# Replacements in an antibody Fv against ribonuclease VapC

A glutamine near the end of a helix stood out in this site on the bacterial ribonuclease VapC, offering an antibody both a polar side chain and a surface to lie against. The rest of the site mixed helical leucines with charged residues and open backbone.

Target sequence: MAVVDSGPLIAALNRADPHHRSCLEILTSLRHDVVVPALCVAEVAYLIGRRLGAEVEASFLAGLQALDVQGPSPEDWPPVAELVRRFADLPLGGTDASVVVLAERLEADHLVTLDRCHFSVVRPRGVEVLFPKRGG

Starting Fv: VH: EVQLVESGGGLVQPGGSLRLSCAASGFTFSRALMNWVRQAPGKGLEWVGFIRLKSHGGTTEYSTSVKGRFTISRDNSKNTLYLQMNSLRAEDTAVYYCARSGFVLAMNFWGQGTLVTVSS VL: DIQMTQSPSSLSASVGDRVTITCRASSSINTLHWYQQKPGKAPKLLIYDITSLQSGVPSRFSGSGSGTDYTLTISSLQPEDFATYYCQQNFSSPMTFGQGTKLEIK

The two are predicted to dock like this:
Amino acid sequence: MAVVDSGPLIAALNRADPHHRSCLEILTSLRHDVVVPALCVAEVAYLIGRRLGAEVEASFLAGLQALDVQGPSPEDWPPVAELVRRFADLPLGGTDASVVVLAERLEADHLVTLDRCHFSVVRPRGVEVLFPKRGG
Amino acid sequence: EVQLVESGGGLVQPGGSLRLSCAASGFTFSRALMNWVRQAPGKGLEWVGFIRLKSHGGTTEYSTSVKGRFTISRDNSKNTLYLQMNSLRAEDTAVYYCARSGFVLAMNFWGQGTLVTVSS
Amino acid sequence: DIQMTQSPSSLSASVGDRVTITCRASSSINTLHWYQQKPGKAPKLLIYDITSLQSGVPSRFSGSGSGTDYTLTISSLQPEDFATYYCQQNFSSPMTFGQGTKLEIK
Repeated sequence: MAVVDSGPLIAALNRADPHHRSCLEILTSLRHDVVVPALCVAEVAYLIGRRLGAEVEASFLAGLQALDVQGPSPEDWPPVAELVRRFADLPLGGTDASVVVLAERLEADHLVTLDRCHFSVVRPRGVEVLFPKRGG
Repeated sequence: EVQLVESGGGLVQPGGSLRLSCAASGFTFSRALMNWVRQAPGKGLEWVGFIRLKSHGGTTEYSTSVKGRFTISRDNSKNTLYLQMNSLRAEDTAVYYCARSGFVLAMNFWGQGTLVTVSS
Repeated sequence: DIQMTQSPSSLSASVGDRVTITCRASSSINTLHWYQQKPGKAPKLLIYDITSLQSGVPSRFSGSGSGTDYTLTISSLQPEDFATYYCQQNFSSPMTFGQGTKLEIK
């Protein structure tokens, strides 16, 4: 089971992105049991709507019905806040912190991200970080 | 290895009922959107309907040709998708496939199908 | 319902030929998928989201299009490409398929 960050979701929606094929394959692959963090949905929808327009944003939102979208549980918010405080100088934002907490709570095998800067430093316990390759 | 195996097909009289099953393995069934698609002999593909994941309410959608007569359900504890077909008609004669949908709702894996024949 | 109309309904071609199959939607859509079905077999996904090749699909297959008009192209036809091809939309419920294009190889 893999938790997928905003970066791979954005790449999967933009045909010009160098990671497009690899990220879209992860989201459509039978090999990966995928969970999408709910806070990532808002970030992706905002950026895709601005960059690629309403039709692409609508397709993204409609496609989420085939994926397991999960938000923080009530008991997740304190650890999310603590990660933001601990990594304030990075900075680690609330969305990224929620991805870490979700991945740990769900005991994910992988966290899929394009953010080498943050996720080379911030590692979810017991979760392997996967960086999709360029090109394809 | 991903597998989808349909069963329960056979001969049934018009007005009758039949329940099809689709046994799933090799993926987390409870997190998958599952479809039924049928193909009448010598004809093209017709989408029958789908059922969403439990986290999306397990809601269903149907084609207009079967709505009100067919019911899709799932048992996540048994990794099994069901199609309950009631008030069967000769036009329901087809091979019935189950299929998993991915992110863009493309049906990225299909079973081998089970034949339903509605005839006197 | 969005109706999907494929052209041609059937077609014969030789190994090495470039083949083009079209799919027209009755109203504008923003994504479309292509499936290949060989006789006696289940369909398999070939191209998803207009242009993306499913894993294991040879690069001679390509997809294009926008709005109402979509195209599947085989750049150099091979004997194993004998099949029926279907387009499918899921922009609007219910999901609908084209009627199919049967490709025969001489």

All structures and changes in binding described here came from computation, and none was measured at the bench. Antibody residues, labelled heavy or light, were numbered sequentially along each chain.

## Heavy Leu33Arg and light Ser55Lys

Heavy Leu33, in CDR-H1, rested against target Gln65 and Ala66, while light Ser55 only grazed target Glu25. The predicted effect of making both basic was strongly negative. No reliable complex emerged, possibly because arginine put a charge where a compact nonpolar group had fitted, though the replacements were not separated.

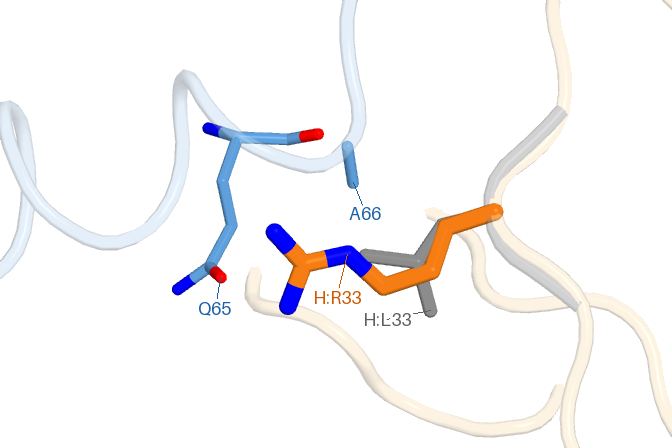
Heavy Leu33Arg overlaid on the earlier pose, with the old side chain gray, the new one orange, and target Gln65 and Ala66 blue. Throughout, dashed lines are the polar contacts of just the one model drawn; the discussion ignores those that don't recur across predictions.

## Light Tyr48His and Ile50Val

Light Tyr48, a framework residue, lay against target Leu24 and Thr28, and light Ile50 brushed target Arg15. Shrinking both had a neutral predicted effect, so the starting design stayed. Histidine kept the contact with Leu24 but not Thr28, suggesting that a smaller ring was adequate here.

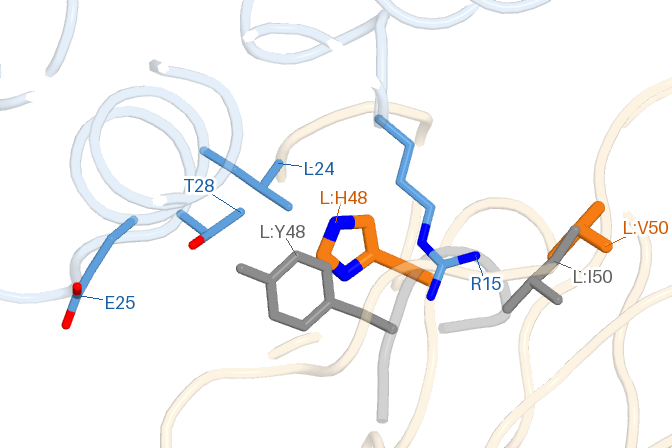
Light Tyr48His and Ile50Val with target Arg15, Leu24, Glu25 and Thr28.

## Heavy Leu33Phe, Phe50Leu and Leu53Tyr, and light Asp49Trp

Heavy Leu33 and Leu53 together covered target Gln65, Ala66 and Asp68, with heavy Phe50 just reaching Gln65. Light Asp49 held target Arg15 through a salt bridge and a backbone hydrogen bond. This mutant's predicted effect was strongly negative, and its placement on the target was uncertain. Crowding by the new rings or loss of the charge pair could have been responsible.

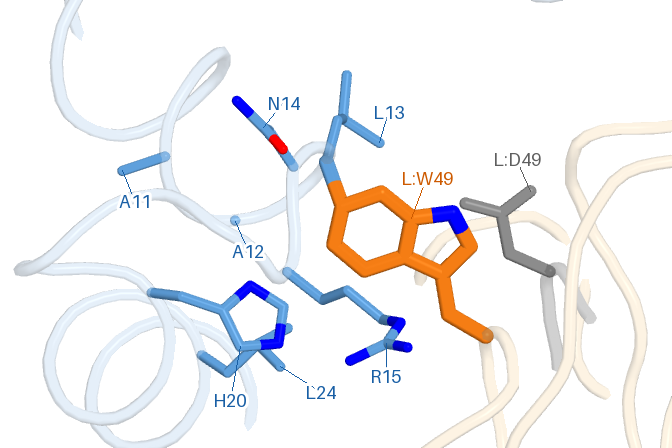
Light Asp49Trp near target Leu13, Arg15, His20 and Leu24.

## Heavy Leu33His and light Asp49Arg

These replacements altered the leucine over target Gln65 and Ala66 and the aspartate paired with target Arg15. A large negative effect was predicted, with no dependable binding arrangement. Arginine facing arginine probably introduced repulsion, and histidine may have fitted poorly in the leucine's space.

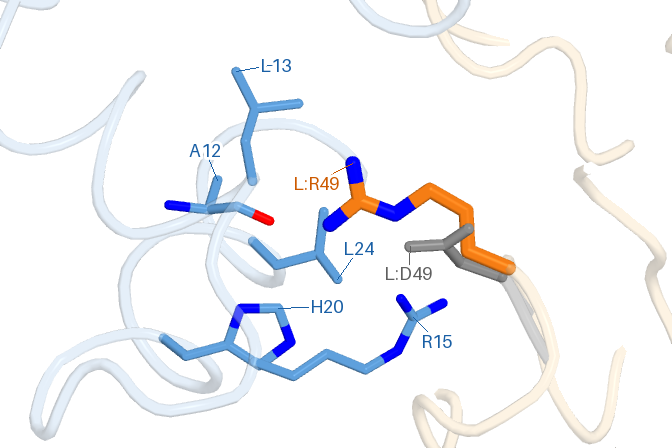
Light Asp49Arg overlaid on the earlier pose, near target Arg15, His20 and Leu24.

## Heavy Leu33Tyr and light Ile50Val

Heavy Leu33 met target Gln65 and Ala66 closely, whereas light Ile50 hardly met target Arg15. The predicted effect was sharply negative, leaving no trustworthy contacts to inspect. Because light Ile50Val had been tolerated in an earlier pair, tyrosine was the likelier cause. Every mutant that enlarged heavy Leu33 had fared badly, consistent with limited room against the helix.

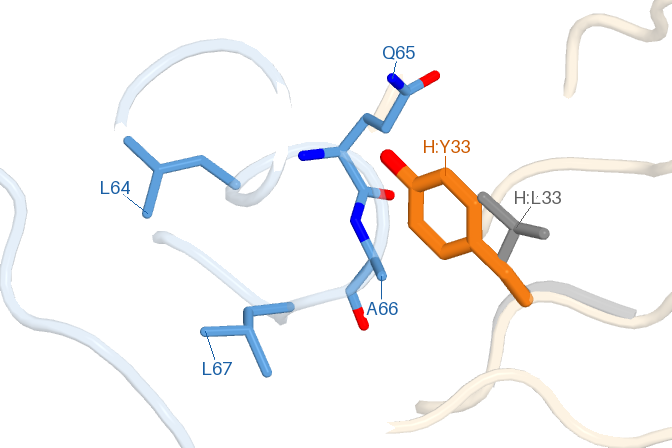
Heavy Leu33Tyr overlaid on the earlier pose, beside target Leu64 through Leu67.

## Heavy Val104Phe and light Phe91Tyr

Heavy Val104, in CDR-H3, skimmed target Leu24 and Thr28, and light Phe91 skimmed target Glu55. The predicted effect was positive, making this the best design so far.

Heavy Phe104 reached target Leu13, although later models placed it against Leu24 and Thr28. Light Tyr91 made no consistent contact, and light Ser52 gained a hydrogen bond to target Arg15. Fuller coverage of the nonpolar patch was a plausible reason, but neither replacement was tested alone.

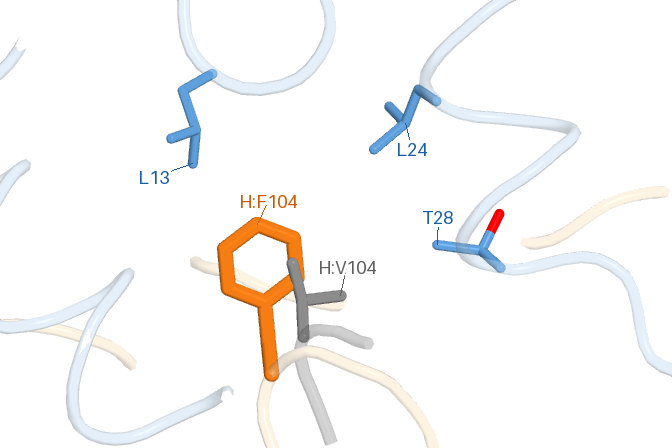
Heavy Val104Phe with target Leu13, Leu24 and Thr28.

## Heavy Phe103Asn

Heavy Phe103 nestled among target Leu13, Leu27, Phe60, Gly63 and Leu67. Asparagine here had a strongly negative predicted effect, and the Fv could not be placed with confidence. A small polar amide presumably could not fill this hydrophobic pocket or repay the cost of shedding its water.

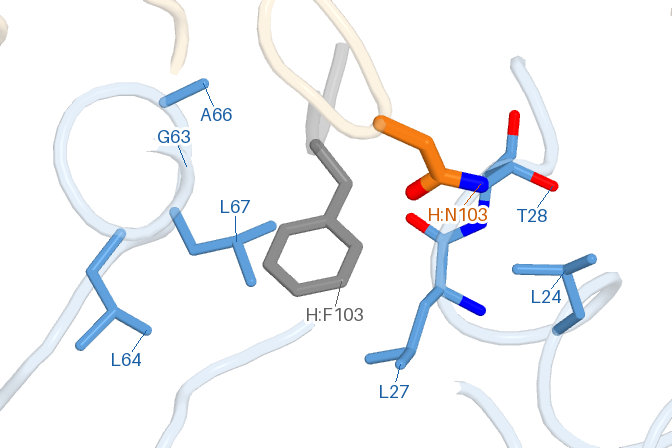
Heavy Phe103Asn overlaid on the earlier pose, among target Leu27, Gly63 and Leu67.

## Heavy Leu53Asn

In CDR-H2, heavy Leu53 leaned on target Ala66 and Asp68. The predicted effect of this replacement was positive, and it was carried forward.

Asparagine formed a hydrogen bond to the backbone of target Leu67. Nearby, heavy Ser55 settled against target Asp68 and bonded to the Val69 backbone, while heavy His56 traded a backbone bond at target Gln65 for one at Leu64. This stretch of exposed main chain apparently suited a hydrogen-bonding partner better than a hydrocarbon.

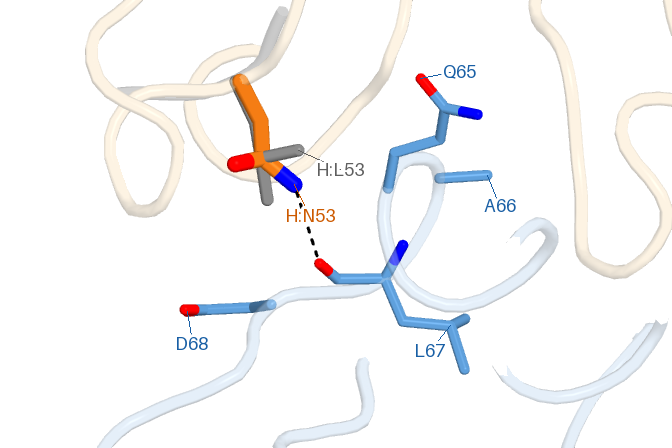
Heavy Leu53Asn beside target Gln65 through Asp68.

## Heavy Phe50Tyr, Arg52Asn and Gly102Asn, and light Asn30Gln

Heavy Arg52 lay along target Gln65 and hydrogen-bonded to it, while heavy Phe50 and Gly102 grazed target Gln65 and Ala66, respectively. Light Asn30 bonded to the side chain and backbone of target Glu55. Together the replacements had a negative predicted effect and were dropped.

Heavy Tyr50 gained a bond to Gln65 and heavy Asn102 met target Thr28, but heavy Asn52 scarcely reached Gln65, and light Gln30 touched Glu55 without bonding. The losses may have outweighed the gains.

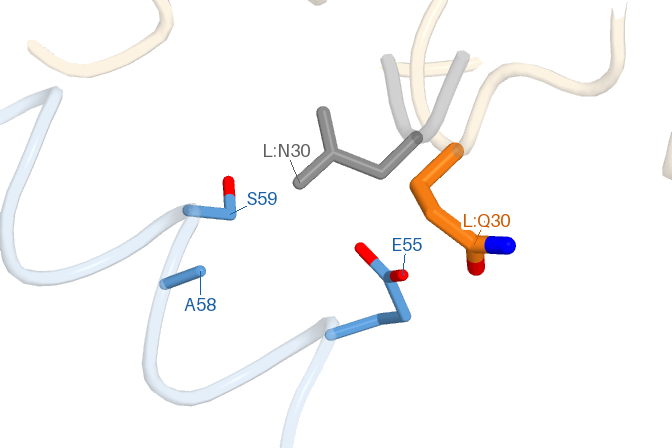
Light Asn30Gln with target Glu55, Ala58 and Ser59.

## Heavy Asn108Thr and light Asp49Phe

Heavy Asn108 sat against target Leu30, and light Asp49 still paired with target Arg15. The predicted effect came out negative. Threonine made only glancing contact, and phenylalanine found no steady partner. Losing the salt bridge was a likely contributor, in line with the tryptophan and arginine mutants at light Asp49, although each carried other replacements.

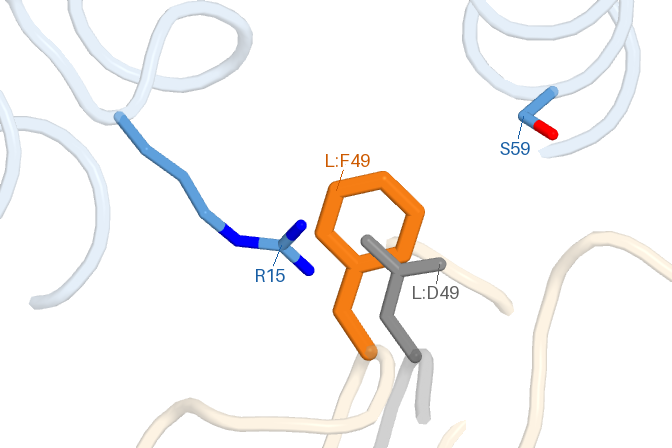
Light Asp49Phe with target Arg15 and Ser59.

## Heavy Arg52Phe

Heavy Arg52 gave target Gln65 both a hydrogen bond and a surface to rest on. For phenylalanine, the predicted effect was strongly negative, with no convincing complex. A rigid ring lacking hydrogen-bond donors probably could not serve the glutamine as the long, flexible arginine had.

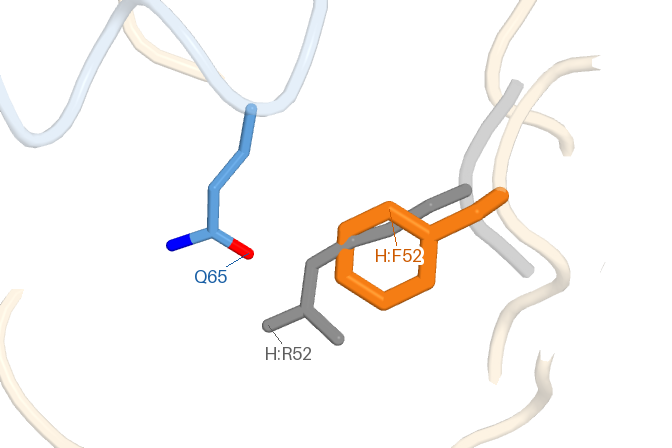
Heavy Arg52Phe beside target Gln65.

## Heavy Gly102Ser and light Ser52Tyr

Heavy Gly102 lightly touched target Ala66, and light Ser52, in CDR-L2, hydrogen-bonded to target Arg15. A positive effect was predicted, and both replacements joined the best design so far.

Tyrosine spread across target Arg15, His20 and Leu24 and bonded to His20, while the new serine remained marginal. Heavy Asn108 gained a bond to the target Thr28 backbone, and light Asp49 lost its backbone bond to Arg15. The ring's broader coverage seemed the likeliest explanation, though it was not isolated.

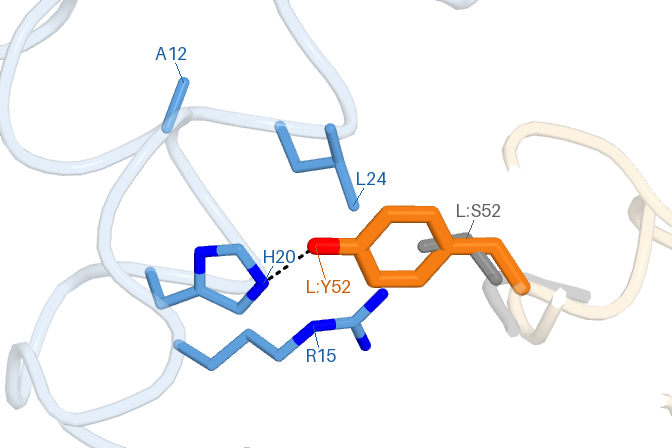
Light Ser52Tyr with target Ala12, Arg15, His20 and Leu24.

## Light Asn30Ser and Ser93Tyr

Light Asn30 hydrogen-bonded to target Glu55, whereas light Ser93 had no regular partner. The predicted effect was negligible, and neither replacement was kept. Serine preserved the Glu55 bond and tyrosine added one to target Gln65. However, heavy Val2 and Leu105 lost contact with target Leu30 and Gln65, respectively, perhaps cancelling the gain.

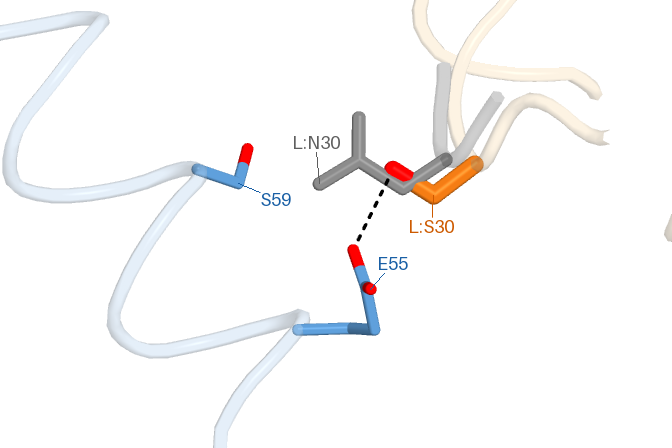
Light Asn30Ser with target Glu55 and Ser59.

## Heavy Arg31Glu, Ser55Ala, His56Leu and Phe104Leu

Heavy Arg31 formed salt bridges with target Asp33 and Asp68. Heavy Ser55 and His56 bonded to the target backbone between Leu64 and Val69, and heavy Phe104 covered target Leu24 and Thr28. The combined predicted effect was strongly negative, and no reliable structure resulted. Placing an acid beside the aspartates while stripping hydrogen-bonding groups from CDR-H2 offered several possible causes.

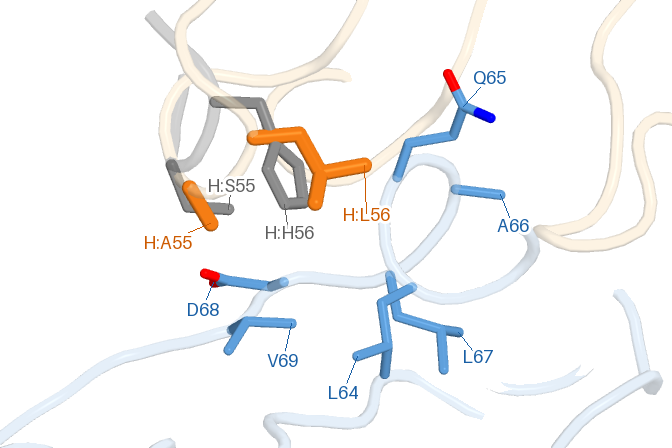
Heavy His56Leu and Ser55Ala overlaid on the earlier pose, along target Leu64 through Val69.

## Heavy His56Tyr and Phe103Glu

Heavy His56 bonded to the backbone of target Leu64 and Leu67, and heavy Phe103 occupied the hydrophobic pocket. The pair had a large negative predicted effect, leaving the binding geometry unresolved. As with asparagine earlier, a polar group probably suited the pocket poorly, and the bulkier tyrosine may also have disturbed the backbone bonds.

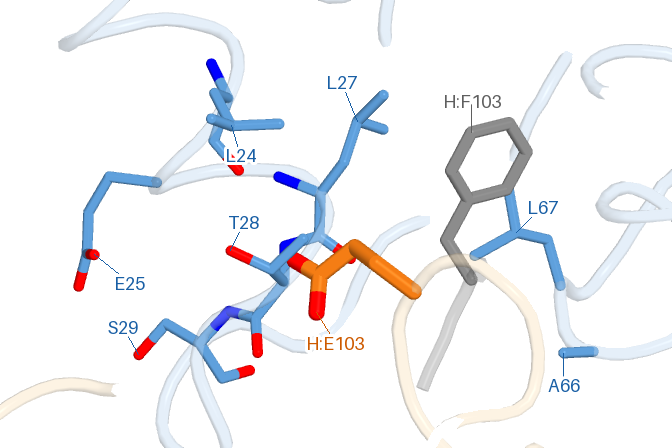
Heavy Phe103Glu overlaid on the earlier pose, near target Leu24, Leu27 and Leu67.

## Heavy Thr28Ser and Ala106Asn, and light Ile50Thr and Thr51Asp

Heavy Thr28 hydrogen-bonded to target Asp33, and light Thr51 to target Arg15. Heavy Ala106 and light Ile50 had no consistent target contact. The predicted effect was positive, and the whole set was retained.

Light Asp51 formed a salt bridge with Arg15, alongside light Asp49. Heavy Ser28 only brushed Asp33, and the other new residues found no steady partner. Elsewhere, heavy Leu105 met target Ala62, and light Tyr91 took over the target Glu55 bond from light Asn30. The added charge pair plausibly helped, but its share could not be separated.

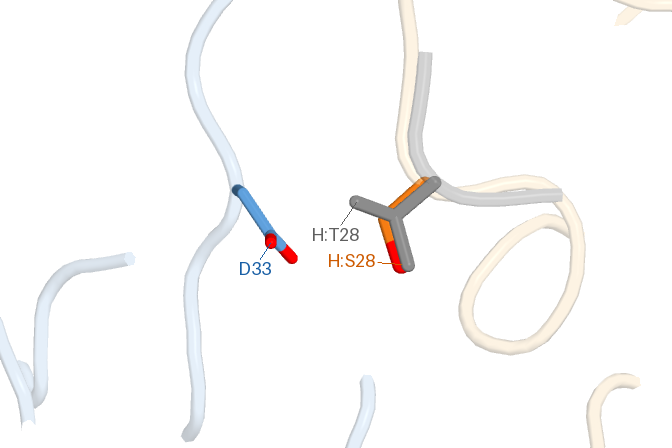
Heavy Thr28Ser beside target Asp33.

## Heavy Phe27Tyr and Ser102His

Heavy Phe27 and Ser102 made faint contact with target Leu30 and Ala66, respectively. Enlarging both gave a negative predicted effect. Histidine bonded to the backbone of target Leu27 and Ser29, but heavy Arg31 lost its salt bridge to target Asp33, and heavy Val2 and Arg100 no longer rested on Leu30. The added bulk may have shifted the surrounding interface.

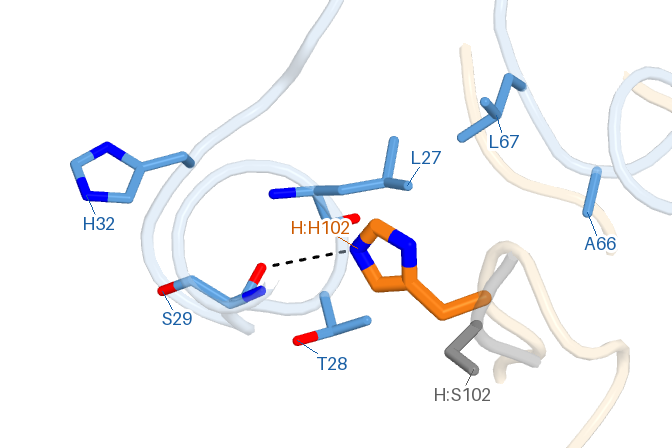
Heavy Ser102His near target Leu27, Thr28, Ser29 and Ala66.

## The final design and what the predictions favored

The best design overall carried heavy Thr28Ser, Leu53Asn, Gly102Ser, Val104Phe and Ala106Asn, with light Ile50Thr, Thr51Asp, Ser52Tyr and Phe91Tyr. Relative to the start, the predicted effect was strongly positive, and the interface was modelled with confidence.

Final Fv: VH: EVQLVESGGGLVQPGGSLRLSCAASGFSFSRALMNWVRQAPGKGLEWVGFIRNKSHGGTTEYSTSVKGRFTISRDNSKNTLYLQMNSLRAEDTAVYYCARSSFFLNMNFWGQGTLVTVSS VL: DIQMTQSPSSLSASVGDRVTITCRASSSINTLHWYQQKPGKAPKLLIYDTDYLQSGVPSRFSGSGSGTDYTLTISSLQPEDFATYYCQQNYSSPMTFGQGTKLEIK

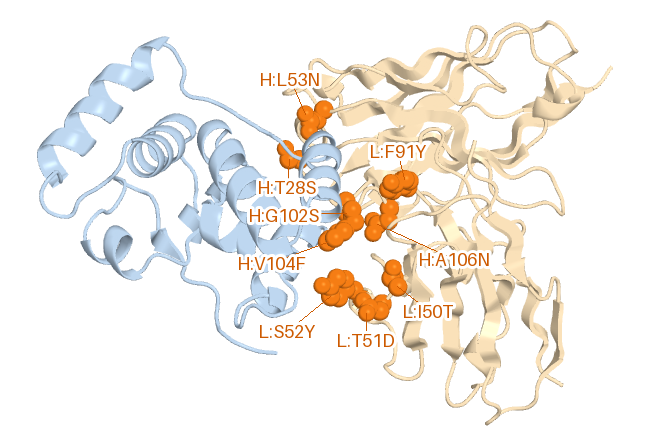
The final complex, with the target pale blue, the Fv pale orange and side chains that differ from the start as orange spheres.

The predictions favored a hydrophobic CDR-H3, with heavy Phe103 in the pocket formed by target Leu13, Phe60, Gly63 and Leu67, and heavy Phe104 over target Leu24 and Thr28. At target Gln65 they favored a compact nonpolar heavy Leu33 and a long hydrogen-bond donor, heavy Arg52. The adjoining target backbone suited polar heavy Asn53, Ser55 and His56.

The preferred designs also matched charges, with heavy Arg31 facing target Asp33 and Asp68, and light Asp49 and Asp51 facing target Arg15 beside the ring of light Tyr52.

The clearest things to avoid were a polar residue at heavy Phe103 and a nonpolar ring at heavy Arg52. Combined mutants also argued against enlarging heavy Leu33, removing the acid at light Asp49, and gaining new hydrogen bonds at the expense of established contacts.